A phenylalanine on a helix of Hfq, the RNA chaperone from Paraburkholderia, lies among leucines beside a stretch of β-strands. Together they offer a binder both greasy surface and backbone groups for hydrogen bonding. Here an 88-residue helical minibinder meets that site with its second and third helices.

The target sequence: MTALPDVQDDFLRILIKNKTAVNVFLVSGIRLSGQLAAFDQFAVLLGSDSGSQLVFKHAISTVLPVNGRAQASEPTEVPVSGGKPNHVRGRVR

The starting binder: SREIYEARIYAINDEIERFFEEMLALASPKKQEEIRKRQRVNREVFRMFQEEIRKGPSEAEMKELLGQMIFVKLFTMSAVLDVMRAPD

Here is the predicted structure of the unmutated complex.
Amino acid sequence: MTALPDVQDDFLRILIKNKTAVNVFLVSGIRLSGQLAAFDQFAVLLGSDSGSQLVFKHAISTVLPVNGRAQASEPTEVPVSGGKPNHVRGRVR
Amino acid sequence: SREIYEARIYAINDEIERFFEEMLALASPKKQEEIRKRQRVNREVFRMFQEEIRKGPSEAEMKELLGQMIFVKLFTMSAVLDVMRAPD
């Protein structure tokens, strides 16, 4: 038993049990799409058709549960139009 | 009605923004940096909600958006509180 109840864990359990699709928003601004498969104290496991990825909780800004309109075709980018400078992927520091 | 759900979504965003301002006022400079990153992302997420609202969703769709906004609030606040509780 933990020292404090973790309301976030309860919400994660609900999303996993109901197989609810989610968008995971990272503090970097990147959006990941998939379905939560598991979690522990430090990380979540996010599954998709292309496989599973481990995402550390400290990198997560928030989680958005997605209704039936999650749009399988929607890009994984934040919906920002116009000149965004993301042609340099995080190899620089 | 649709208007009630919309008003609640905006009210929740106001609550989240007030929470960010309160946490920024209490946090060390290192924690402020972490909190501001999350505030920036929350504003982008809220813009997505605003776009969905502009599409004229049905009352049922607005109720779903409200539920999503409540989840976003709780996850966001919980994550920021974890930042506040972490050792410097």

Every structure and outcome below is computed, with no affinity measured in the lab. Each step applies mutations to the best design so far, and residues belong to the binder unless marked as Hfq's or the target's.

## Step 1: R38Q and F75E

With R38Q and F75E, predicted affinity falls sharply. Arg38 in helix 2 normally hydrogen-bonds to the backbone of Hfq's His58 and Ile60, while Phe75 in helix 3 nestles among target Gln8, Phe11, Leu12 and Val63. The variant cannot be placed reliably. A charge in that oily patch is probably costly, though the shorter Gln38 may contribute.

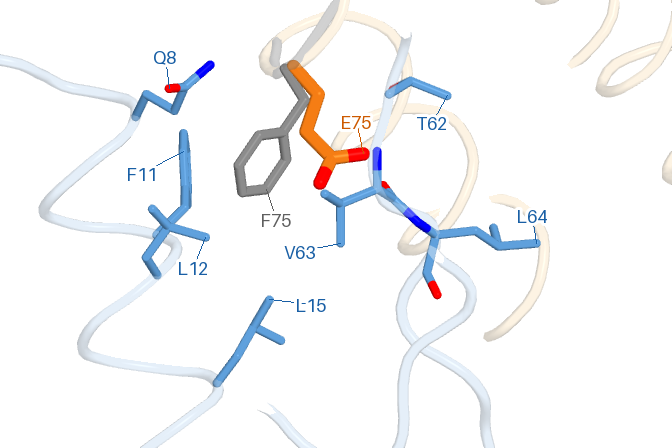
F75E overlaid on the earlier pose, with the old side chain gray, the new one orange, and target residues including Phe11 and Leu12 blue. Here and below, any dashes link polar atoms that lie close in one sampled model; a bond that most other predictions lack is treated as absent in the text.

## Step 2: F71Y and F75H

F71Y and F75H make a far poorer predicted binder. The original Phe71 rests against Hfq's Phe11, Leu15 and Pro65, one helical turn from Phe75. Both replacements keep a ring but add polar atoms, and no convincing binding mode emerges. Aromatic character alone may not satisfy this patch.

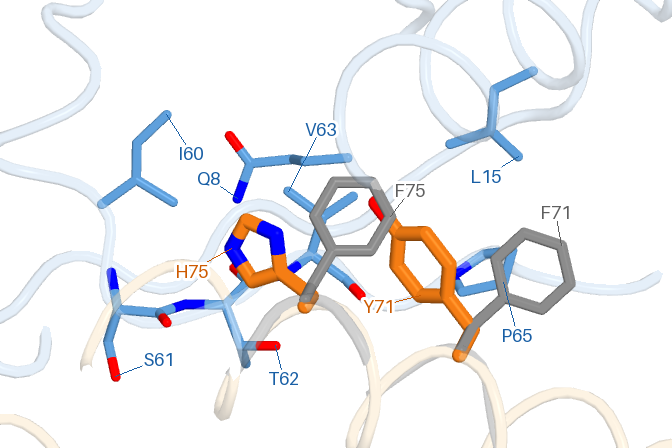
F71Y and F75H overlaid on the earlier pose, near target Leu15, Val63 and Pro65.

## Step 3: R38Y and F75R

Combining R38Y with F75R is predicted to impair binding severely. Tyrosine lacks the hydrogen-bonding guanidinium group of Arg38, and Arg75 brings a positive charge to the hydrophobic patch. Either could explain why the binder finds no dependable position.

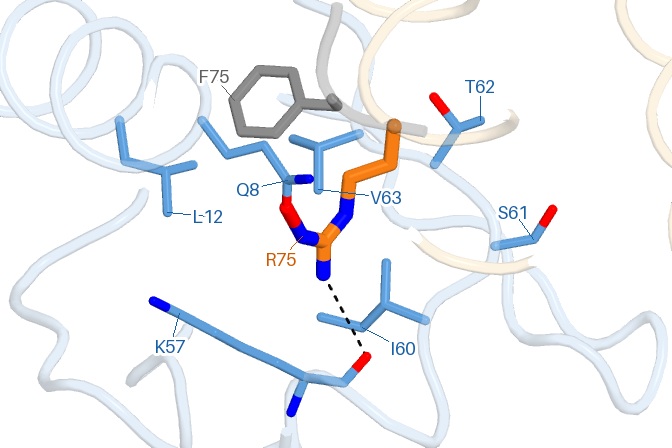
F75R with target Gln8, Leu12, Lys57 and Val63.

## Step 4: M48E and T76I

Predicted binding is greatly reduced by M48E and T76I. Met48 ordinarily leans on Hfq's Phe25, and Thr76 hydrogen-bonds to target Thr62. The mutations put a charge at the first contact and remove the hydroxyl from the second, but without a trustworthy model of the complex their roles stay uncertain.

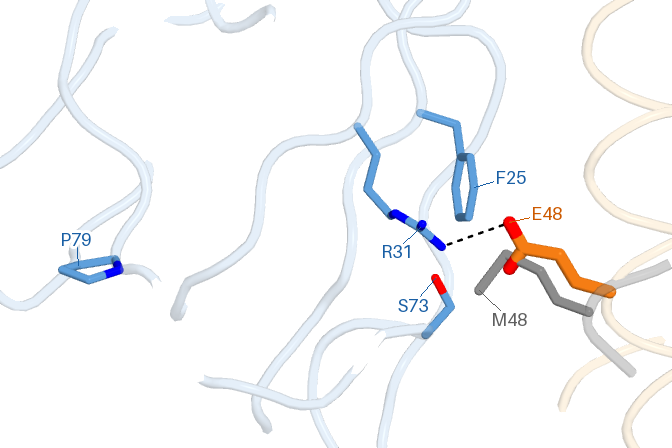
M48E near target Phe25 and Arg31.

## Step 5: E61L and V72I

The E61L and V72I variant is predicted to bind much more weakly. In the starting design, Glu61 only grazes Hfq's Arg69, whereas Val72 touches target Leu64 and makes a backbone hydrogen bond to target Thr62. Isoleucine might crowd the strand, although the variant's placement is too uncertain to tell.

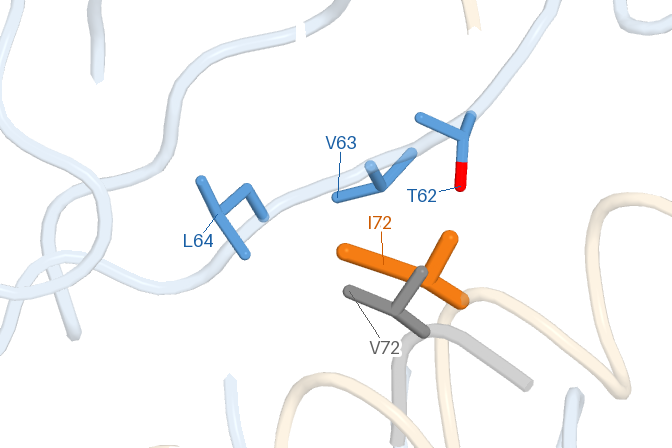
V72I beside target Thr62, Val63 and Leu64.

## Step 6: E6M and N13Y

E6M and N13Y leave predicted binding essentially unchanged. Both sit in helix 1, with no lasting target contact before or after. The binder shifts, bringing Lys37 onto Hfq's Val27 and taking Arg38 off target Ser61. The starting sequence remains the best design so far.

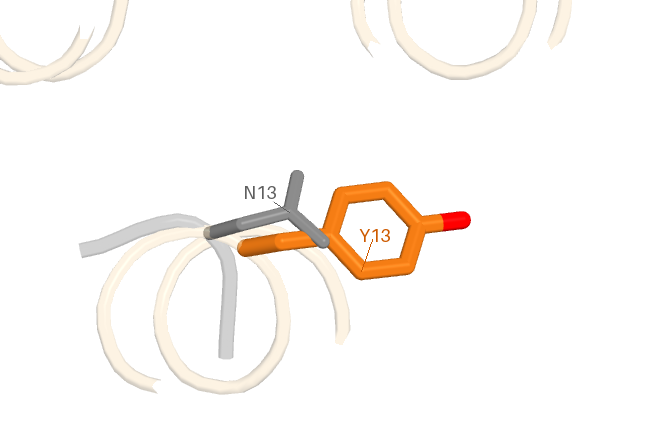
N13Y, with no target residue near enough to draw.

## Step 7: L74D and A79N

Predicted affinity rises substantially with L74D and A79N, and both are carried forward. Ala79 in helix 3 hardly reaches the target, but Asn79 hydrogen-bonds to the backbone of Hfq's Ile60, a natural job for an amide. Asp74 still touches target Phe11, as leucine does.

As the binder resettles, Lys37 meets target Val27, while Arg38 loses its bond to target Ile60 and Val72 its bond to target Thr62. The new asparagine bond is an appealing explanation, but the mutations' effects cannot be separated.

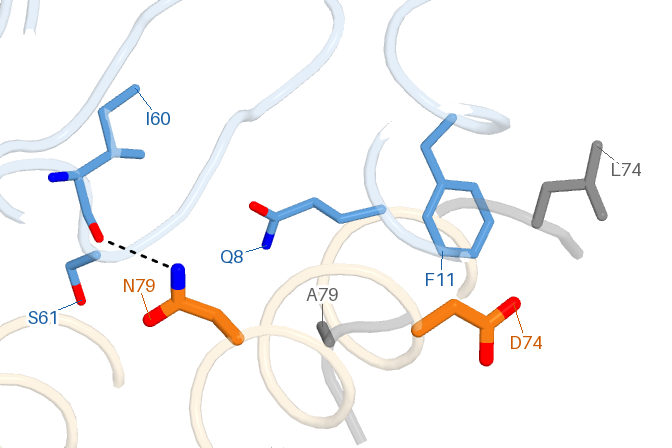
A79N and L74D with target Gln8, Phe11, Ile60 and Ser61.

## Step 8: D14A and V45I

D14A with V45I gives a comparable predicted binder, and neither is kept. Position 14 makes no stable contact, and either branched side chain at 45 lies against Hfq's Phe25. Arg38 loses its bond to the backbone of target His58, at no apparent net cost.

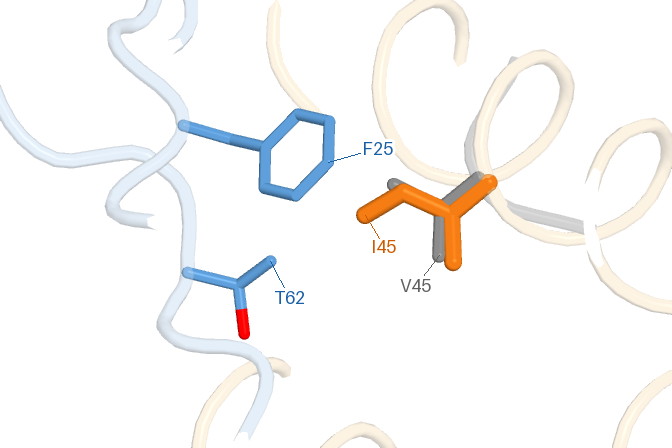
V45I near target Phe25 and Thr62, with the old binder overlaid on the new pose.

## Step 9: V41A and I53V

V41A and I53V sharply reduce predicted binding. Val41 in helix 2 fits among Hfq's Phe25, Val27 and Ser61, and alanine probably leaves a gap there. Ile53 is outside the interface, though trimming it could affect the binder's own fold. No reliable docked arrangement remains.

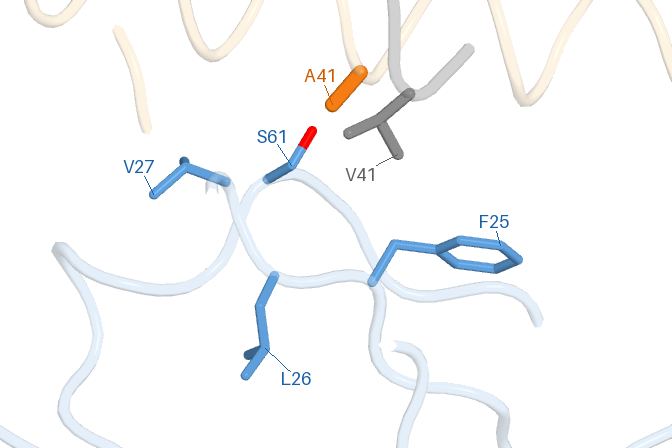
V41A among target Phe25, Leu26, Val27 and Ser61.

## Step 10: K37E and D74L

Adding K37E and the reversion D74L yields a much poorer predicted binder. Glu37 nearly loses the contact that lysine makes with Hfq's Val27, while Leu74 stays against target Phe11. New hydrogen bonds elsewhere do not compensate. This suggests that Lys37, Asp74 or both matter.

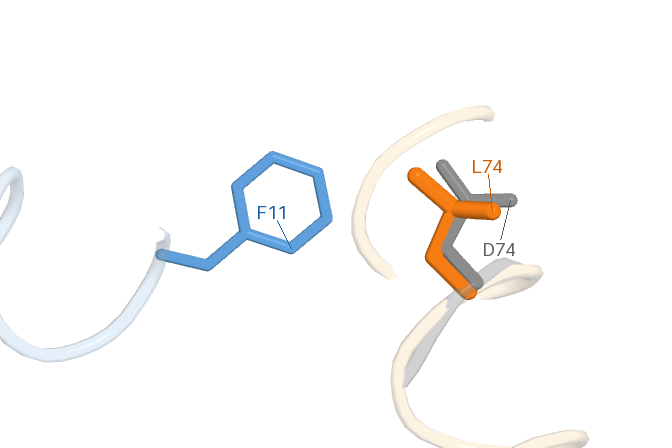
D74L beside target Phe11, with the old binder overlaid on the new pose.

## Step 11: G67S and D82N

G67S and D82N are predicted to improve binding, and both join the best design so far. Asp82 in helix 3 sits near Hfq's Asp6, so a neutral asparagine plausibly relieves repulsion while only brushing the target. Position 67 has no persistent contact either way, but serine could steady the helix relative to glycine.

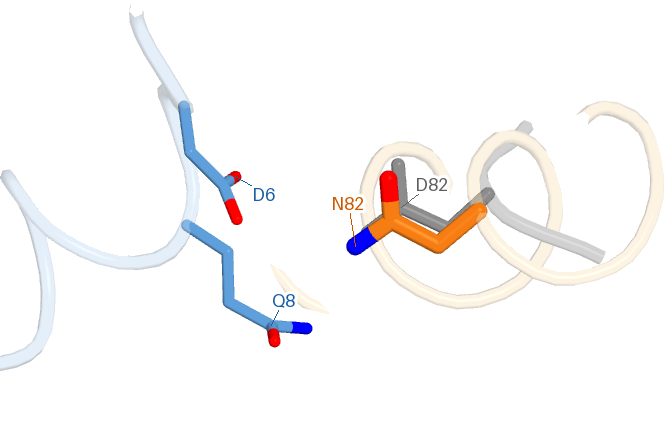
D82N near target Asp6 and Gln8.

## Step 12: E44D and N82S

Predicted affinity holds about level with E44D and N82S, which are not retained. The shorter side chains give up only glancing contacts, Glu44's with Hfq's Gly29 and Asn82's with target Asp6 and Gln8. That fits the idea that position 82 mainly needs to avoid negative charge.

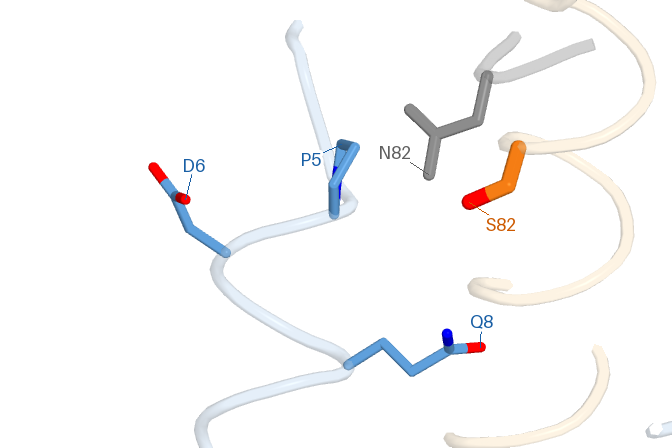
N82S near target Pro5, Asp6 and Gln8.

## Step 13: F71I and T76R

With F71I and T76R, the design is predicted to bind far more weakly. Isoleucine removes the broad ring lying against Hfq's Phe11, Leu15, Val63 and Pro65. Arginine puts a long, charged chain where threonine bonds to target Thr62. Either might spoil the fit, and the complex has no credible geometry.

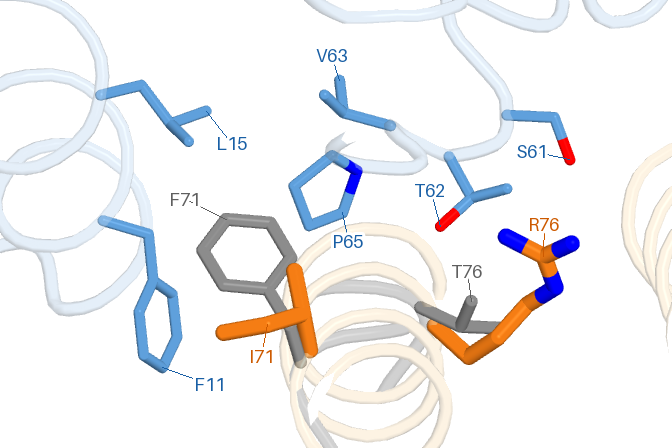
F71I and T76R overlaid on the earlier pose, near target Phe11, Leu15 and Thr62.

## Step 14: M48E and K73M

M48E, now paired with K73M, causes a steep fall in predicted affinity. Glu48 forms a salt bridge with Hfq's Arg31 but gives up methionine's contact with target Phe25. Position 73 engages the target in neither form. Together with step 4, this hints that nonpolar cover is worth more here than an ion pair, though neither step tests M48E alone.

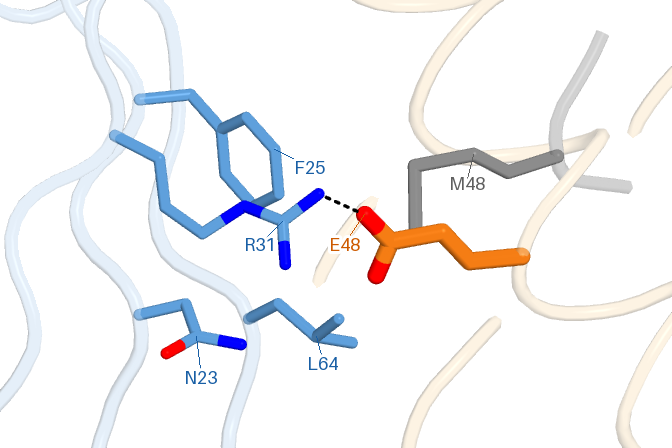
M48E with target Asn23, Phe25, Arg31 and Leu64.

## Step 15: V72L and N79Q

V72L and N79Q are predicted to impair binding heavily. Leu72 reaches Hfq's Thr62 as well as its Leu64, and Gln79 adds hydrogen bonds to target Gln8 and the backbone of target Lys57. Meanwhile, position 79 comes off target Ser61, and Lys37 off target Val27. The longer side chains may displace the binder, but the contacts do not clearly explain so large a loss.

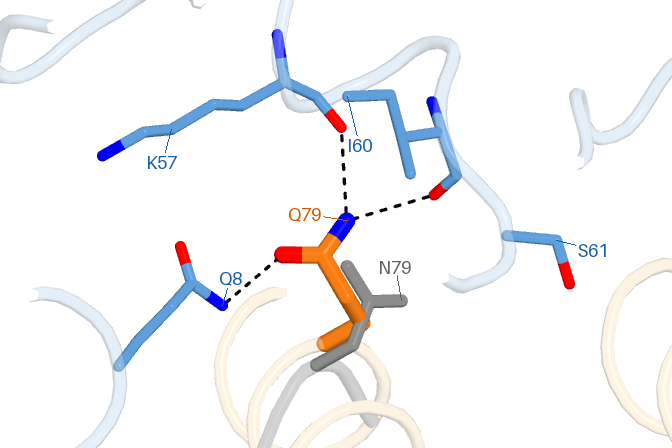
N79Q with target Gln8, Lys57, Ile60 and Ser61.

## Step 16: V45I and S78A

The V45I and S78A variant is predicted to bind more tightly and becomes the best design so far. Ser78 in helix 3 only skims Hfq's helix, whereas alanine, a good helix former, settles against target Val7 and Gln8. Ile45 keeps the contact with target Phe25, and Asn82 gains a hydrogen bond to target Asp6. The flat result in step 8 points toward S78A, though V45I has a different background there.

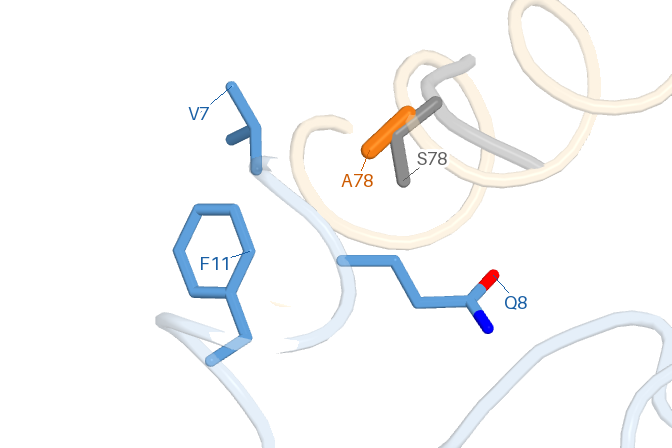
S78A beside target Val7, Gln8 and Phe11.

## Step 17: R38T and V41N

Predicted binding drops markedly with R38T and V41N. Thr38 lacks arginine's bond to the backbone of Hfq's His58, and both positions leave target Val27. Asn41 hydrogen-bonds to target Ser61 and the backbone of target Leu26, but abandons target Phe25. The new polar contacts seem a poor trade for the lost reach and hydrophobic fit.

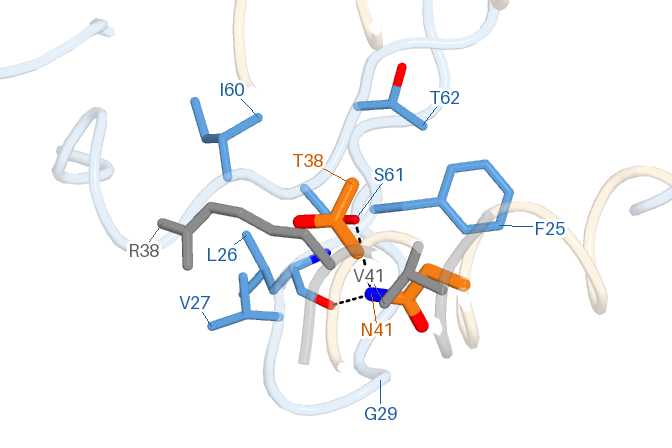
V41N and R38T near target Phe25, Leu26, Val27 and Ser61.

## Step 18: E61Q and F75M

E61Q and F75M produce a far poorer predicted binder. Position 61 has no consistent contact in either version, and Met75 touches the same target residues as Phe75. Asn82 loses its bond to Hfq's Asp6, while other contacts appear. These changes explain little, but a flexible methionine may fill the patch less well than a rigid ring.

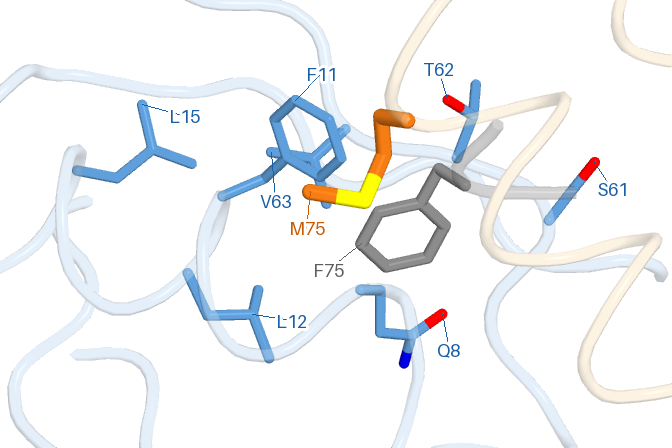
F75M among target Gln8, Phe11, Leu12 and Val63.

## Step 19: K37Y and E61D

K37Y and E61D greatly lower predicted affinity. Asp61 gains a salt bridge to Hfq's Arg69, but Tyr37 scarcely reaches target Val27. The shifted binder also loses the bonds from Gln68 to the backbone of target Pro65 and from Asn82 to target Asp6. An ion pair with a loop apparently cannot make up the difference.

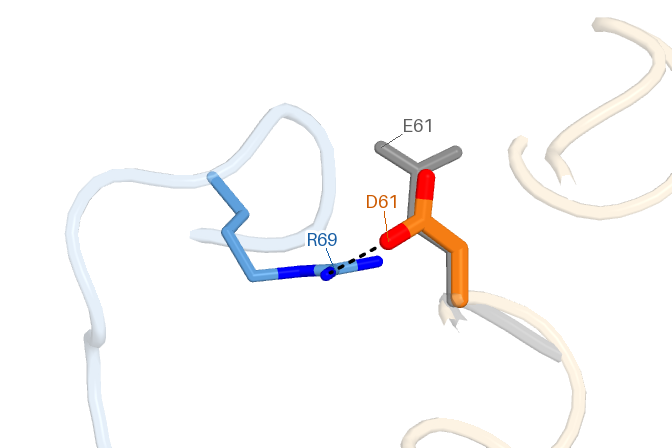
E61D beside target Arg69, with the old binder overlaid on the new pose.

## What this target wants

The best design overall comes from step 16. It carries V45I, G67S, L74D, S78A, A79N and D82N, has a confidently modelled interface, and is a far better predicted binder than the start.

Its sequence: SREIYEARIYAINDEIERFFEEMLALASPKKQEEIRKRQRVNREIFRMFQEEIRKGPSEAEMKELLSQMIFVKDFTMANVLNVMRAPD

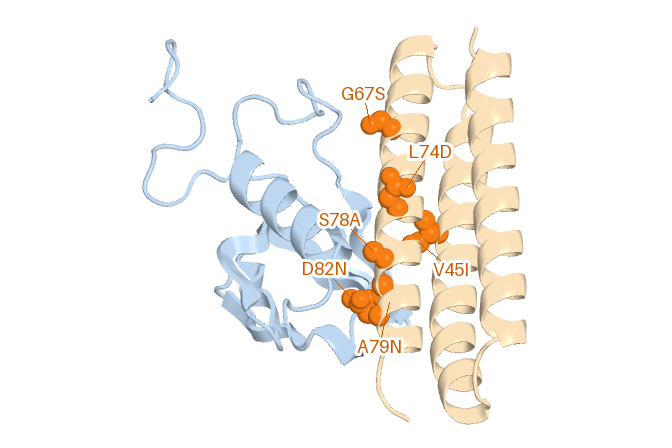
The final complex, with the target pale blue, the binder pale orange, and side chains that differ from the start as orange spheres.

On helix 3, the predictions favor phenylalanines at 71 and 75 against the hydrophobic patch around Hfq's Phe11. Their neighbors are best kept compact: Val72 on target Leu64, Thr76 bonding to target Thr62, and Ala78 against the target helix. The amides of Gln68 and Asn79 engage Hfq's backbone, Asp74 is accommodated beside target Phe11, and a neutral residue at 82 suits the nearby target Asp6.

On helix 2, they favor nonpolar side chains at 41, 45 and 48 around Hfq's Phe25, with the long Lys37 and Arg38 lying over target Val27.

Because the mutations come in pairs, these preferences are inferences. They argue against charged or polar groups at the central hydrophobic positions, against lengthening 72, 76 or 79, and against giving up close nonpolar contact for an extra salt bridge or hydrogen bond.